# Nanobody substitutions against 7,8-dihydroneopterin aldolase

The target is 7,8-dihydroneopterin aldolase from Flammeovirgaceae.

Target sequence: MGKIKLDGIEFFAYHGFYKSERQVGRKFGVDLEVSTDFTKAAEEDSLEETINYEDLYKTIKTEMENPVHLLEFLANNICKKILELFPNVIEVTITLKKYNPPIGGICHSAGVTLSRSREAI

Starting nanobody, numbered sequentially like the target: QVQLQESGGGLVQPGGSLRLSCAASGDVSSILYMGWYRQSPGKQRELVATIMATGSTSHVYSVKGRFTISRENAKNAWYLQMNSLKPEDTGVYYCHAYTENGEDSWGQGTQVTVSS

A model of the two together, with the target as the first chain:
């Protein structure tokens, strides 16, 4: 059982609870990790029965381009979509960060981390 | 908008083979991922196989070694070759596309029946 990770992805996007956030936009960070069996790919240098991290990135990018209000909702949607589209993913963990959040003080980022597994659905 | 049309379903004996085809039209350049789902009687629709934008393929465990997804980009089509068919493979098979806009597109489905 192996893990495939994408760390430090950044997007300019328009998610947010406040209307001004959805109008102006800001930088968001994404870390993604999926658990899968890539034994064949590791032993045979093959793309069969593994997950290409370029496809994971494209999925994240597509979902990040659709504005929502809550990071929890977005994280949940991305996790569910990864499980729906990649049949060999066993568990997915995502961390979403909103940089320079509007919380009335100096804060580098605020975010959520969510994990989902195929059996839990 | 992407429109999908399946073909190739039918009645087949156990151990037989079928090849399903999906033809895409409309905004076909927006398609990122291609796939096949099935719905067995009394069950929820389930993923069978996918082909990703990079060409990576995945198959659900129950069909691995028996079914093969493939695509023909010049025709905007993808296929499901189904070999060693079993009665539990009976169901309605739907082709599926996921687009760069985050939208799922579905065909109307084609019936596959595996019985003596």
């Amino acid at each position: 059982m192996g893990k495939i990770k994408l760390d430090g992805i950044e997007f300019f996007a328009y998610h947010g609870f406040y209307k001004s956030e959805r109008q102006v936009g800001r930088k968001f960070g994404v870390d993604l990790e999926v658990s899968t069996d890539f034994t064949k790919a590791a032993e045979e240098d093959s793309l069969e029965e593994t997950i290409n991290y370029e496809d994971l990135y494209k999925t994240i990018k597509t979902e990040m381009e659709n504005p929502v209000h809550l990071l929890e909702f977005l994280a949940n949607n991305i996790c569910k979509k990864i499980l729906e589209l990649f049949p060999n993913v066993i568990e997915v963990t995502i961390t979403l960060k909103k940089y320079n959040p509007p919380i009335g003080g100096i804060c580098h980022s605020a975010g959520v981390t969510l994990s989902r597994s195929r059996e839990a659905i | 908008q992407v429109q999908l049309q399946e073909s190739g379903g039918g009645l087949v004996q156990p151990g037989g083979s079928l090849r399903l085809s999906c033809a895409a039209s409309g905004d076909v350049s927006s398609i990122l991922y291609m796939g096949w789902y099935r719905q067995s009687p009394g069950k929820q629709r389930e993923l069978v196989a996918t082909i990703m934008a990079t060409g990576s393929t995945s198959h659900v465990y129950s069909v691995k070694g028996r079914f093969t997804i493939s695509r023909e980009n010049a025709k905007n089509a993808w296929y499901l070759q189904m070999n060693s068919l079993k009665p539990e493979d009976t169901g309605v098979y739907y082709c599926h596309a996921y687009t760069e806009n985050g939208e799922d597109s579905w065909g109307q489905g084609t019936q596959v029946t595996v019985s003596s």

Every structure and outcome here is a computational prediction, and none comes from an experiment.

## Methionine in place of Tyr98

With methionine in place of Tyr98 in the binder's CDR3, predicted binding is greatly reduced from that of the starting design, the first reference. The tyrosine lies against the target's Thr62, Lys81 and Leu85 and hydrogen-bonds to Glu63. Methionine has neither ring nor hydroxyl, which may explain why the variant cannot be placed reliably on the target.

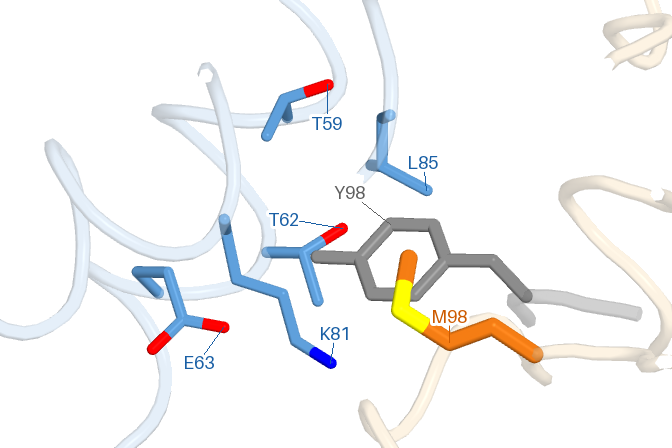
Methionine (new side chain, orange) in place of Tyr98 (old, gray), with target Thr59, Thr62, Glu63, Lys81 and Leu85 (blue). The close-ups each come from a single predicted structure, whose polar contacts are dashed; the text counts only contacts that most of the models share.

## Alanine in place of Gly102

Alanine in place of Gly102, also in CDR3, improves predicted binding. Glycine only grazes the target's Thr62, Glu63 and Asn66, whereas alanine rests against Asn66. The backbone hydrogen bond to Asn66 also shifts from the binder's Asn101 to its Glu100. The methyl group may fill a small gap and steady the loop. This variant becomes the reference.

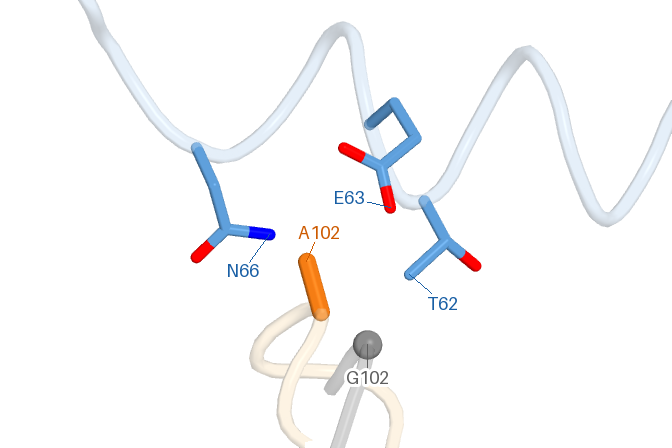
Alanine in place of Gly102, beside target Thr62, Glu63 and Asn66.

## Phenylalanine in place of Met52, isoleucine in place of Glu100

A variant with phenylalanine in place of Met52 in CDR2 and isoleucine in place of Glu100 in CDR3 outperforms the reference in silico. Phenylalanine keeps methionine's contacts with the target's Asp55 and Phe86 and also reaches Leu85, plausibly suiting this hydrophobic patch. Isoleucine preserves the backbone bond to target Asn66 while removing a charge. Neither substitution can be credited separately, and both carry forward.

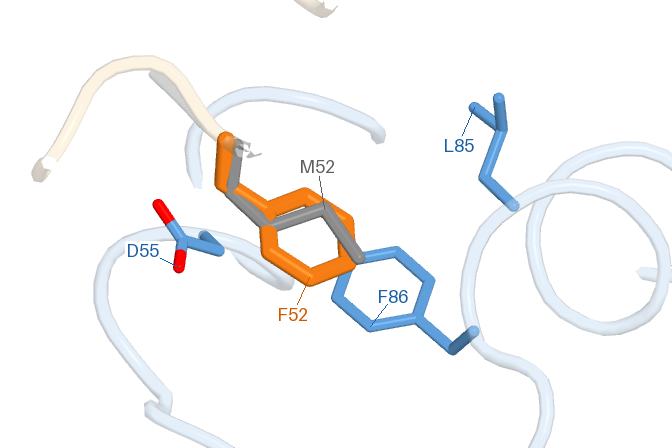
Phenylalanine in place of Met52, with target Asp55, Leu85 and Phe86.

## Histidine in place of Ala102

Predicted binding is reduced by histidine in place of Ala102. The imidazole touches and hydrogen-bonds to the target's Glu63 and Asn66, but the binder's Ile100 loses its backbone bond to Asn66. Accommodating the ring may displace the loop at a cost that the new bonds do not repay. The reference keeps alanine.

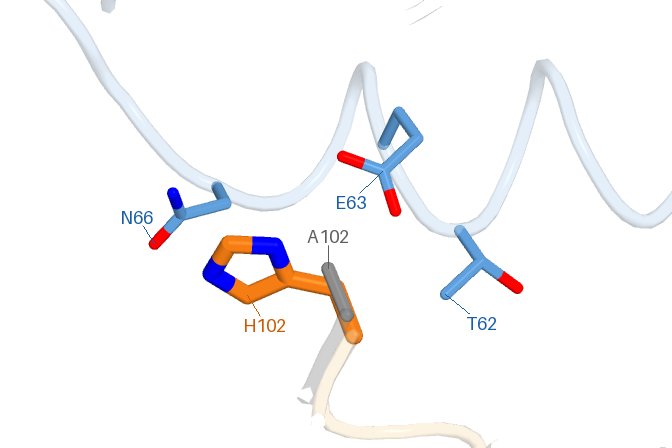
Histidine in place of Ala102, near target Thr62, Glu63 and Asn66.

## Glycine in place of Ala102, tyrosine in place of Asp104

Combining glycine in place of Ala102 with tyrosine in place of Asp104, both in CDR3, gives a variant that underperforms in silico. Glycine gives up the close contact with target Asn66. Tyrosine touches and hydrogen-bonds to target Lys81 but cannot keep aspartate's salt bridge to it. The binder's Tyr33 also loses its hydrogen bonds. Glycine has already fared worse than alanine, so tyrosine's share is uncertain. Neither is retained.

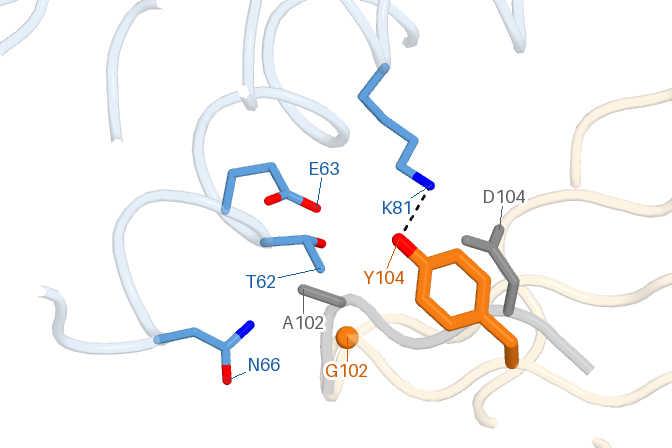
Glycine in place of Ala102 and tyrosine in place of Asp104, with target Thr62, Glu63, Asn66 and Lys81.

## Lysine in place of Asn101, tryptophan in place of Asp104

Lysine in place of Asn101, together with tryptophan in place of Asp104, reduces predicted binding. Either residue at CDR3 position 101 only skims the target. Tryptophan spreads over the target's Lys81, Glu84 and Leu85 and removes a like-charge pairing with Glu84, but sacrifices the Lys81 salt bridge. That bridge may be worth more than the added surface, although the lysine could also contribute. The reference stands.

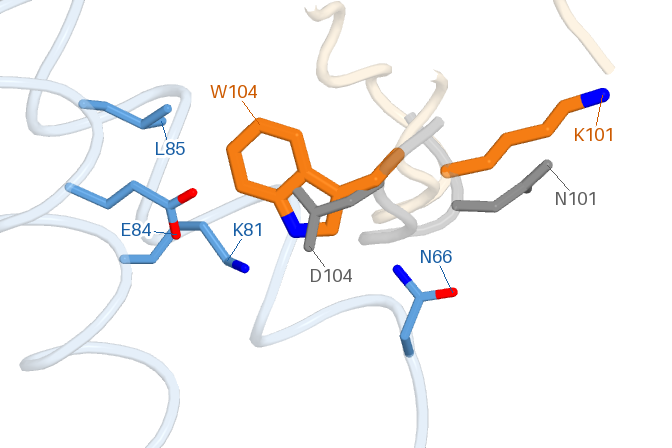
Lysine in place of Asn101 and tryptophan in place of Asp104, with target Asn66, Lys81, Glu84 and Leu85.

## Tyrosine in place of Ile100

Tyrosine in place of Ile100 leaves predicted binding essentially unchanged. The backbone bond to target Asn66 disappears, and the ring merely brushes Lys58 and Thr62. The binder's Tyr33 loses its hydrogen bonds, while its Leu32 meets target Lys58 and its Ser56 bonds to target Asp55. These gains may offset the losses, suggesting that the lost bonds are replaceable. Isoleucine stays.

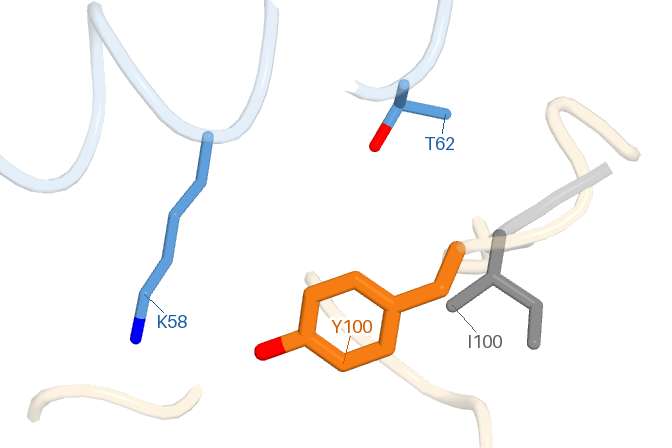
Tyrosine in place of Ile100, near target Lys58 and Thr62.

## Methionine in place of Ala102

With methionine in place of Ala102, the variant underperforms by a wide margin in silico. The longer side chain touches the target's Thr62 and Glu63 as well as Asn66, and the binder's Ile100 loses its backbone bond, as it does with histidine. Bulk seems poorly tolerated on this polar patch, perhaps more so without histidine's hydrogen bonds. Methionine is dropped.

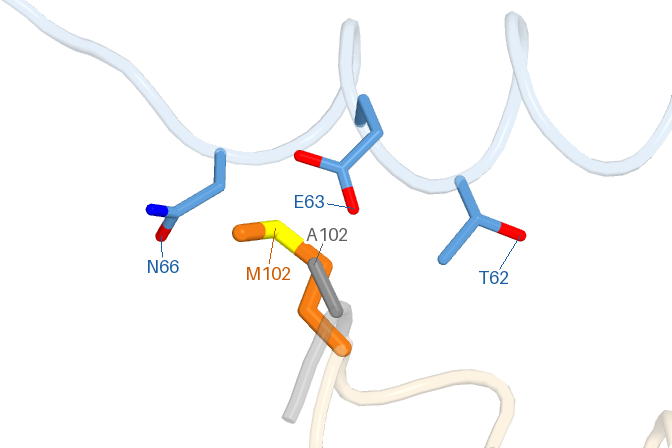
Methionine in place of Ala102, against target Thr62, Glu63 and Asn66.

## Serine in place of Ala102

Predicted binding is about the same with serine in place of Ala102. Serine keeps the contact with target Asn66 and adds a hydrogen bond to Glu63, and the binder's Ile100 retains its backbone bond. The hydroxyl may gain only as much as it gives up in bonding to water. Small size appears to matter more than polarity here, and alanine remains in the reference.

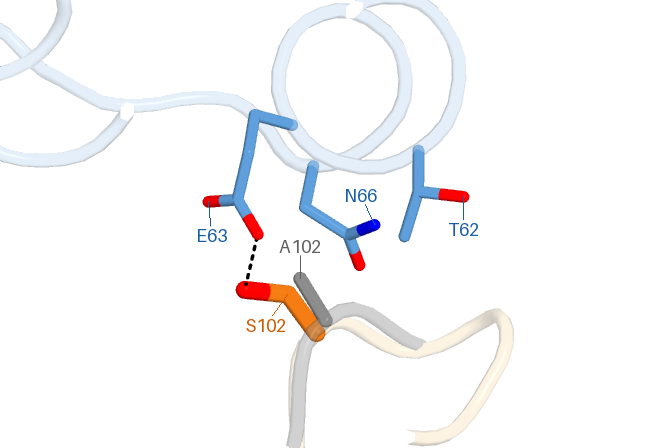
Serine in place of Ala102, with target Thr62, Glu63 and Asn66.

## Lysine in place of Tyr33

Lysine in place of Tyr33, in CDR1, sharply reduces predicted binding. Tyrosine hydrogen-bonds to the target's Asp55 backbone and to both backbone and side chain of Thr59, and leans on Leu85. Lysine keeps only the Leu85 contact, and the binder's Ile100 loses its bond to Asn66. An unpaired charge beside a hydrophobic residue is a likely cost. The substitution is not kept.

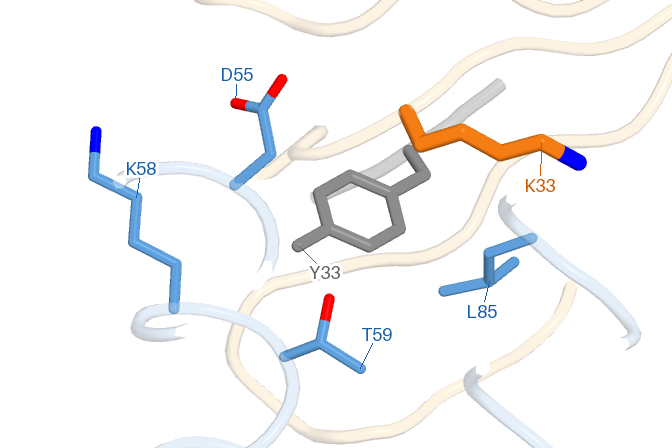
Lysine in place of Tyr33, among target Asp55, Lys58, Thr59 and Leu85.

## Tyrosine in place of Leu32, leucine in place of Ser56

The variant carrying tyrosine in place of Leu32 in CDR1 and leucine in place of Ser56 in CDR2 strongly underperforms in silico. Both original residues make only glancing contact. The new tyrosine presses against the target's Lys58 and Thr62, and the leucine against the target's Leu47 and Asn52. The binder's Tyr33 loses its hydrogen bonds, but that also happens without penalty with tyrosine at 100, so the contacts leave the large drop unexplained. Both substitutions are discarded.

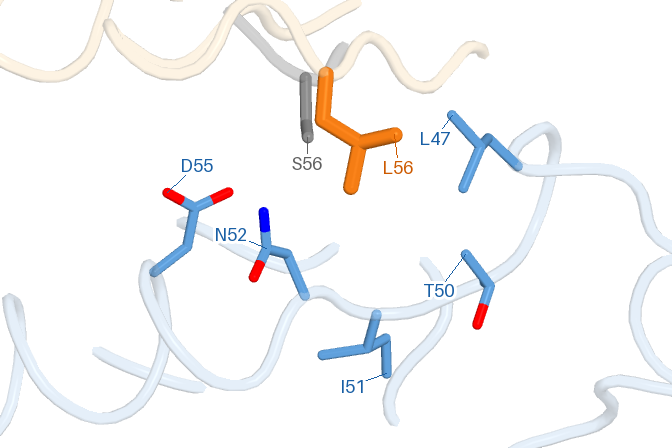
Leucine in place of Ser56, with target Leu47, Thr50, Ile51, Asn52 and Asp55.

## Glycine in place of Ser58, histidine in place of Tyr98

Glycine in place of Ser58 in CDR2, paired with histidine in place of Tyr98, leaves predicted binding much reduced. No dependable arrangement of the complex emerges. Glycine removes the side chain that meets target Pro87, and histidine may be too short to span Glu63, Lys81 and Leu85 as tyrosine does. The methionine result casts suspicion on position 98, though the effects cannot be separated. The reference is unaltered.

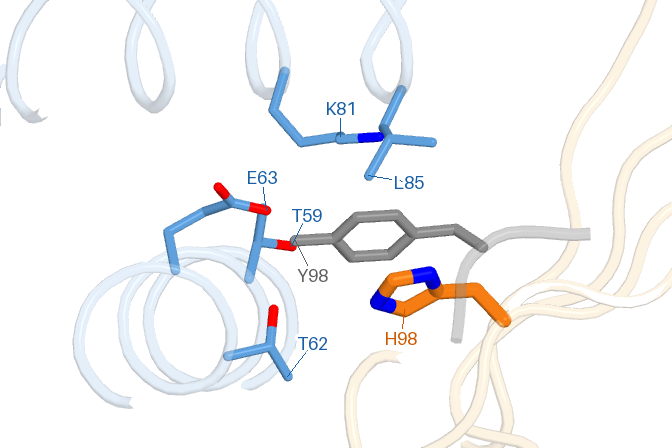
Histidine in place of Tyr98, with target Thr59, Thr62, Glu63, Lys81 and Leu85.

## Proline in place of Tyr33, isoleucine in place of Thr50

With proline in place of Tyr33 and isoleucine in place of Thr50 in CDR2, the variant roughly matches the reference in silico. Proline loses tyrosine's hydrogen bonds but still touches target Leu85. Isoleucine settles against that leucine, which threonine hardly reaches. Hydrophobic contact may compensate for the missing bonds, which would also suggest that lysine's trouble at 33 lies partly in its charge. Neither substitution carries forward.

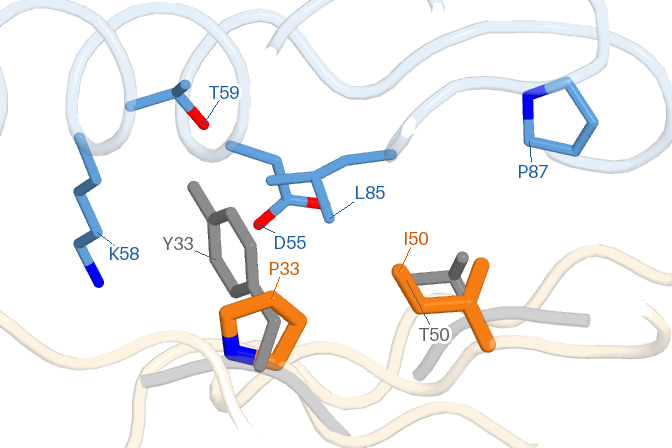
Proline in place of Tyr33 and isoleucine in place of Thr50, with target Asp55, Lys58, Thr59, Leu85 and Pro87.

## Valine in place of Ser58

Predicted binding is improved by valine in place of Ser58. Both residues touch target Pro87, but valine offers a nonpolar surface that probably suits the proline ring better. The binder's framework also draws closer, with Val60 meeting Pro87, Leu47 meeting Leu85 and Tyr37 meeting Glu84, although its Tyr98 lets go of Leu85. This variant is the new reference.

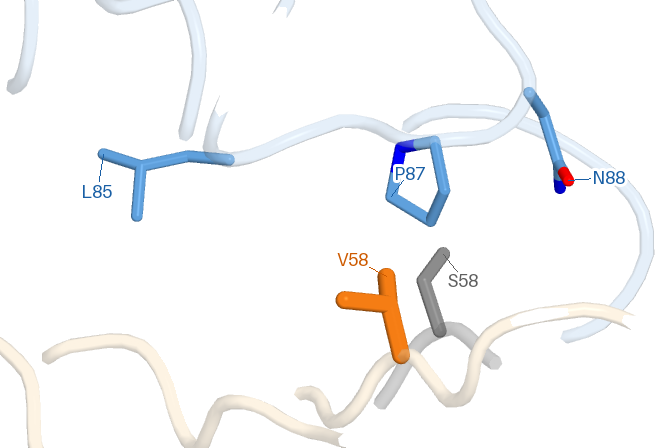
Valine in place of Ser58, beside target Leu85, Pro87 and Asn88.

## Arginine in place of Tyr98

Arginine in place of Tyr98 causes a large reduction in predicted binding. It turns the hydrogen bond with target Glu63 into a salt bridge, but tyrosine's contacts with Thr62 and Lys81 vanish, as do the hydrogen bonds of the binder's Tyr33. Pairing with Glu63 apparently cannot make up for the ring, and the positive charge may sit poorly near Lys81. Tyrosine stays.

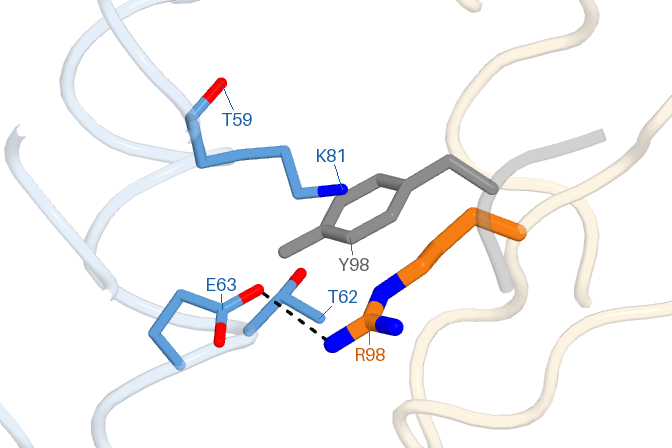
Arginine in place of Tyr98, with target Thr59, Thr62, Glu63 and Lys81.

## Glutamine in place of Tyr98

Glutamine in place of Tyr98 falls far short of the reference in silico, and its complex is too uncertain to interpret. An amide can donate a hydrogen bond, but it probably lacks the reach and flat surface to serve the target's Glu63, Thr62 and Lys81 together. The reference keeps tyrosine.

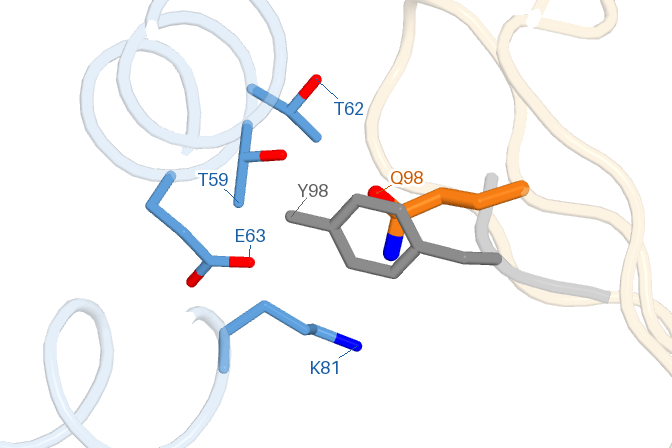
Glutamine in place of Tyr98, with target Thr59, Thr62, Glu63 and Lys81.

## The final design and what the target asks of a binder

The best design has phenylalanine in place of Met52, valine in place of Ser58, isoleucine in place of Glu100 and alanine in place of Gly102. Its interface is modelled with confidence, and its predicted binding is far better than that of the start.

Final sequence: QVQLQESGGGLVQPGGSLRLSCAASGDVSSILYMGWYRQSPGKQRELVATIFATGSTVHVYSVKGRFTISRENAKNAWYLQMNSLKPEDTGVYYCHAYTINAEDSWGQGTQVTVSS

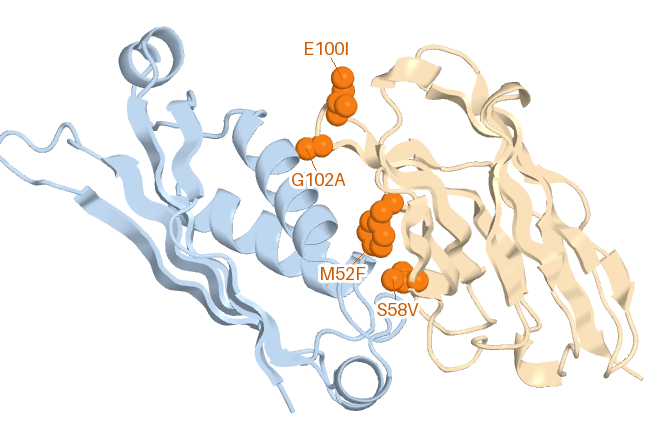
The whole final complex, with the target pale blue, the binder pale orange and side chains that differ from the start as orange spheres.

The predictions most clearly favor tyrosine at binder position 98, with its ring against the target's Thr62 and Lys81 and its hydroxyl on Glu63. They also favor nonpolar cover for the target's Leu85, Phe86 and Pro87, supplied by the binder's Phe52 and Val58 with framework Leu47 and Val60. Of the two substitutions there, only valine is tested alone.

Facing target Asn66, binder position 102 does best with alanine or serine, while 100 accepts isoleucine or tyrosine. The binder's Asp104 appears worth keeping for its salt bridge to target Lys81, though it is only replaced alongside other changes. Its Tyr33 bonds to target Asp55 and Thr59, but proline with isoleucine at 50 serves about as well.

The predictions argue against replacing Tyr98, placing lysine at 33, adding bulk at 102, or enlarging 32 and 56 together. Around this largely polar helical surface, extra contacts often accompany poorer predicted binding, and the gains come from modest, nonpolar substitutions.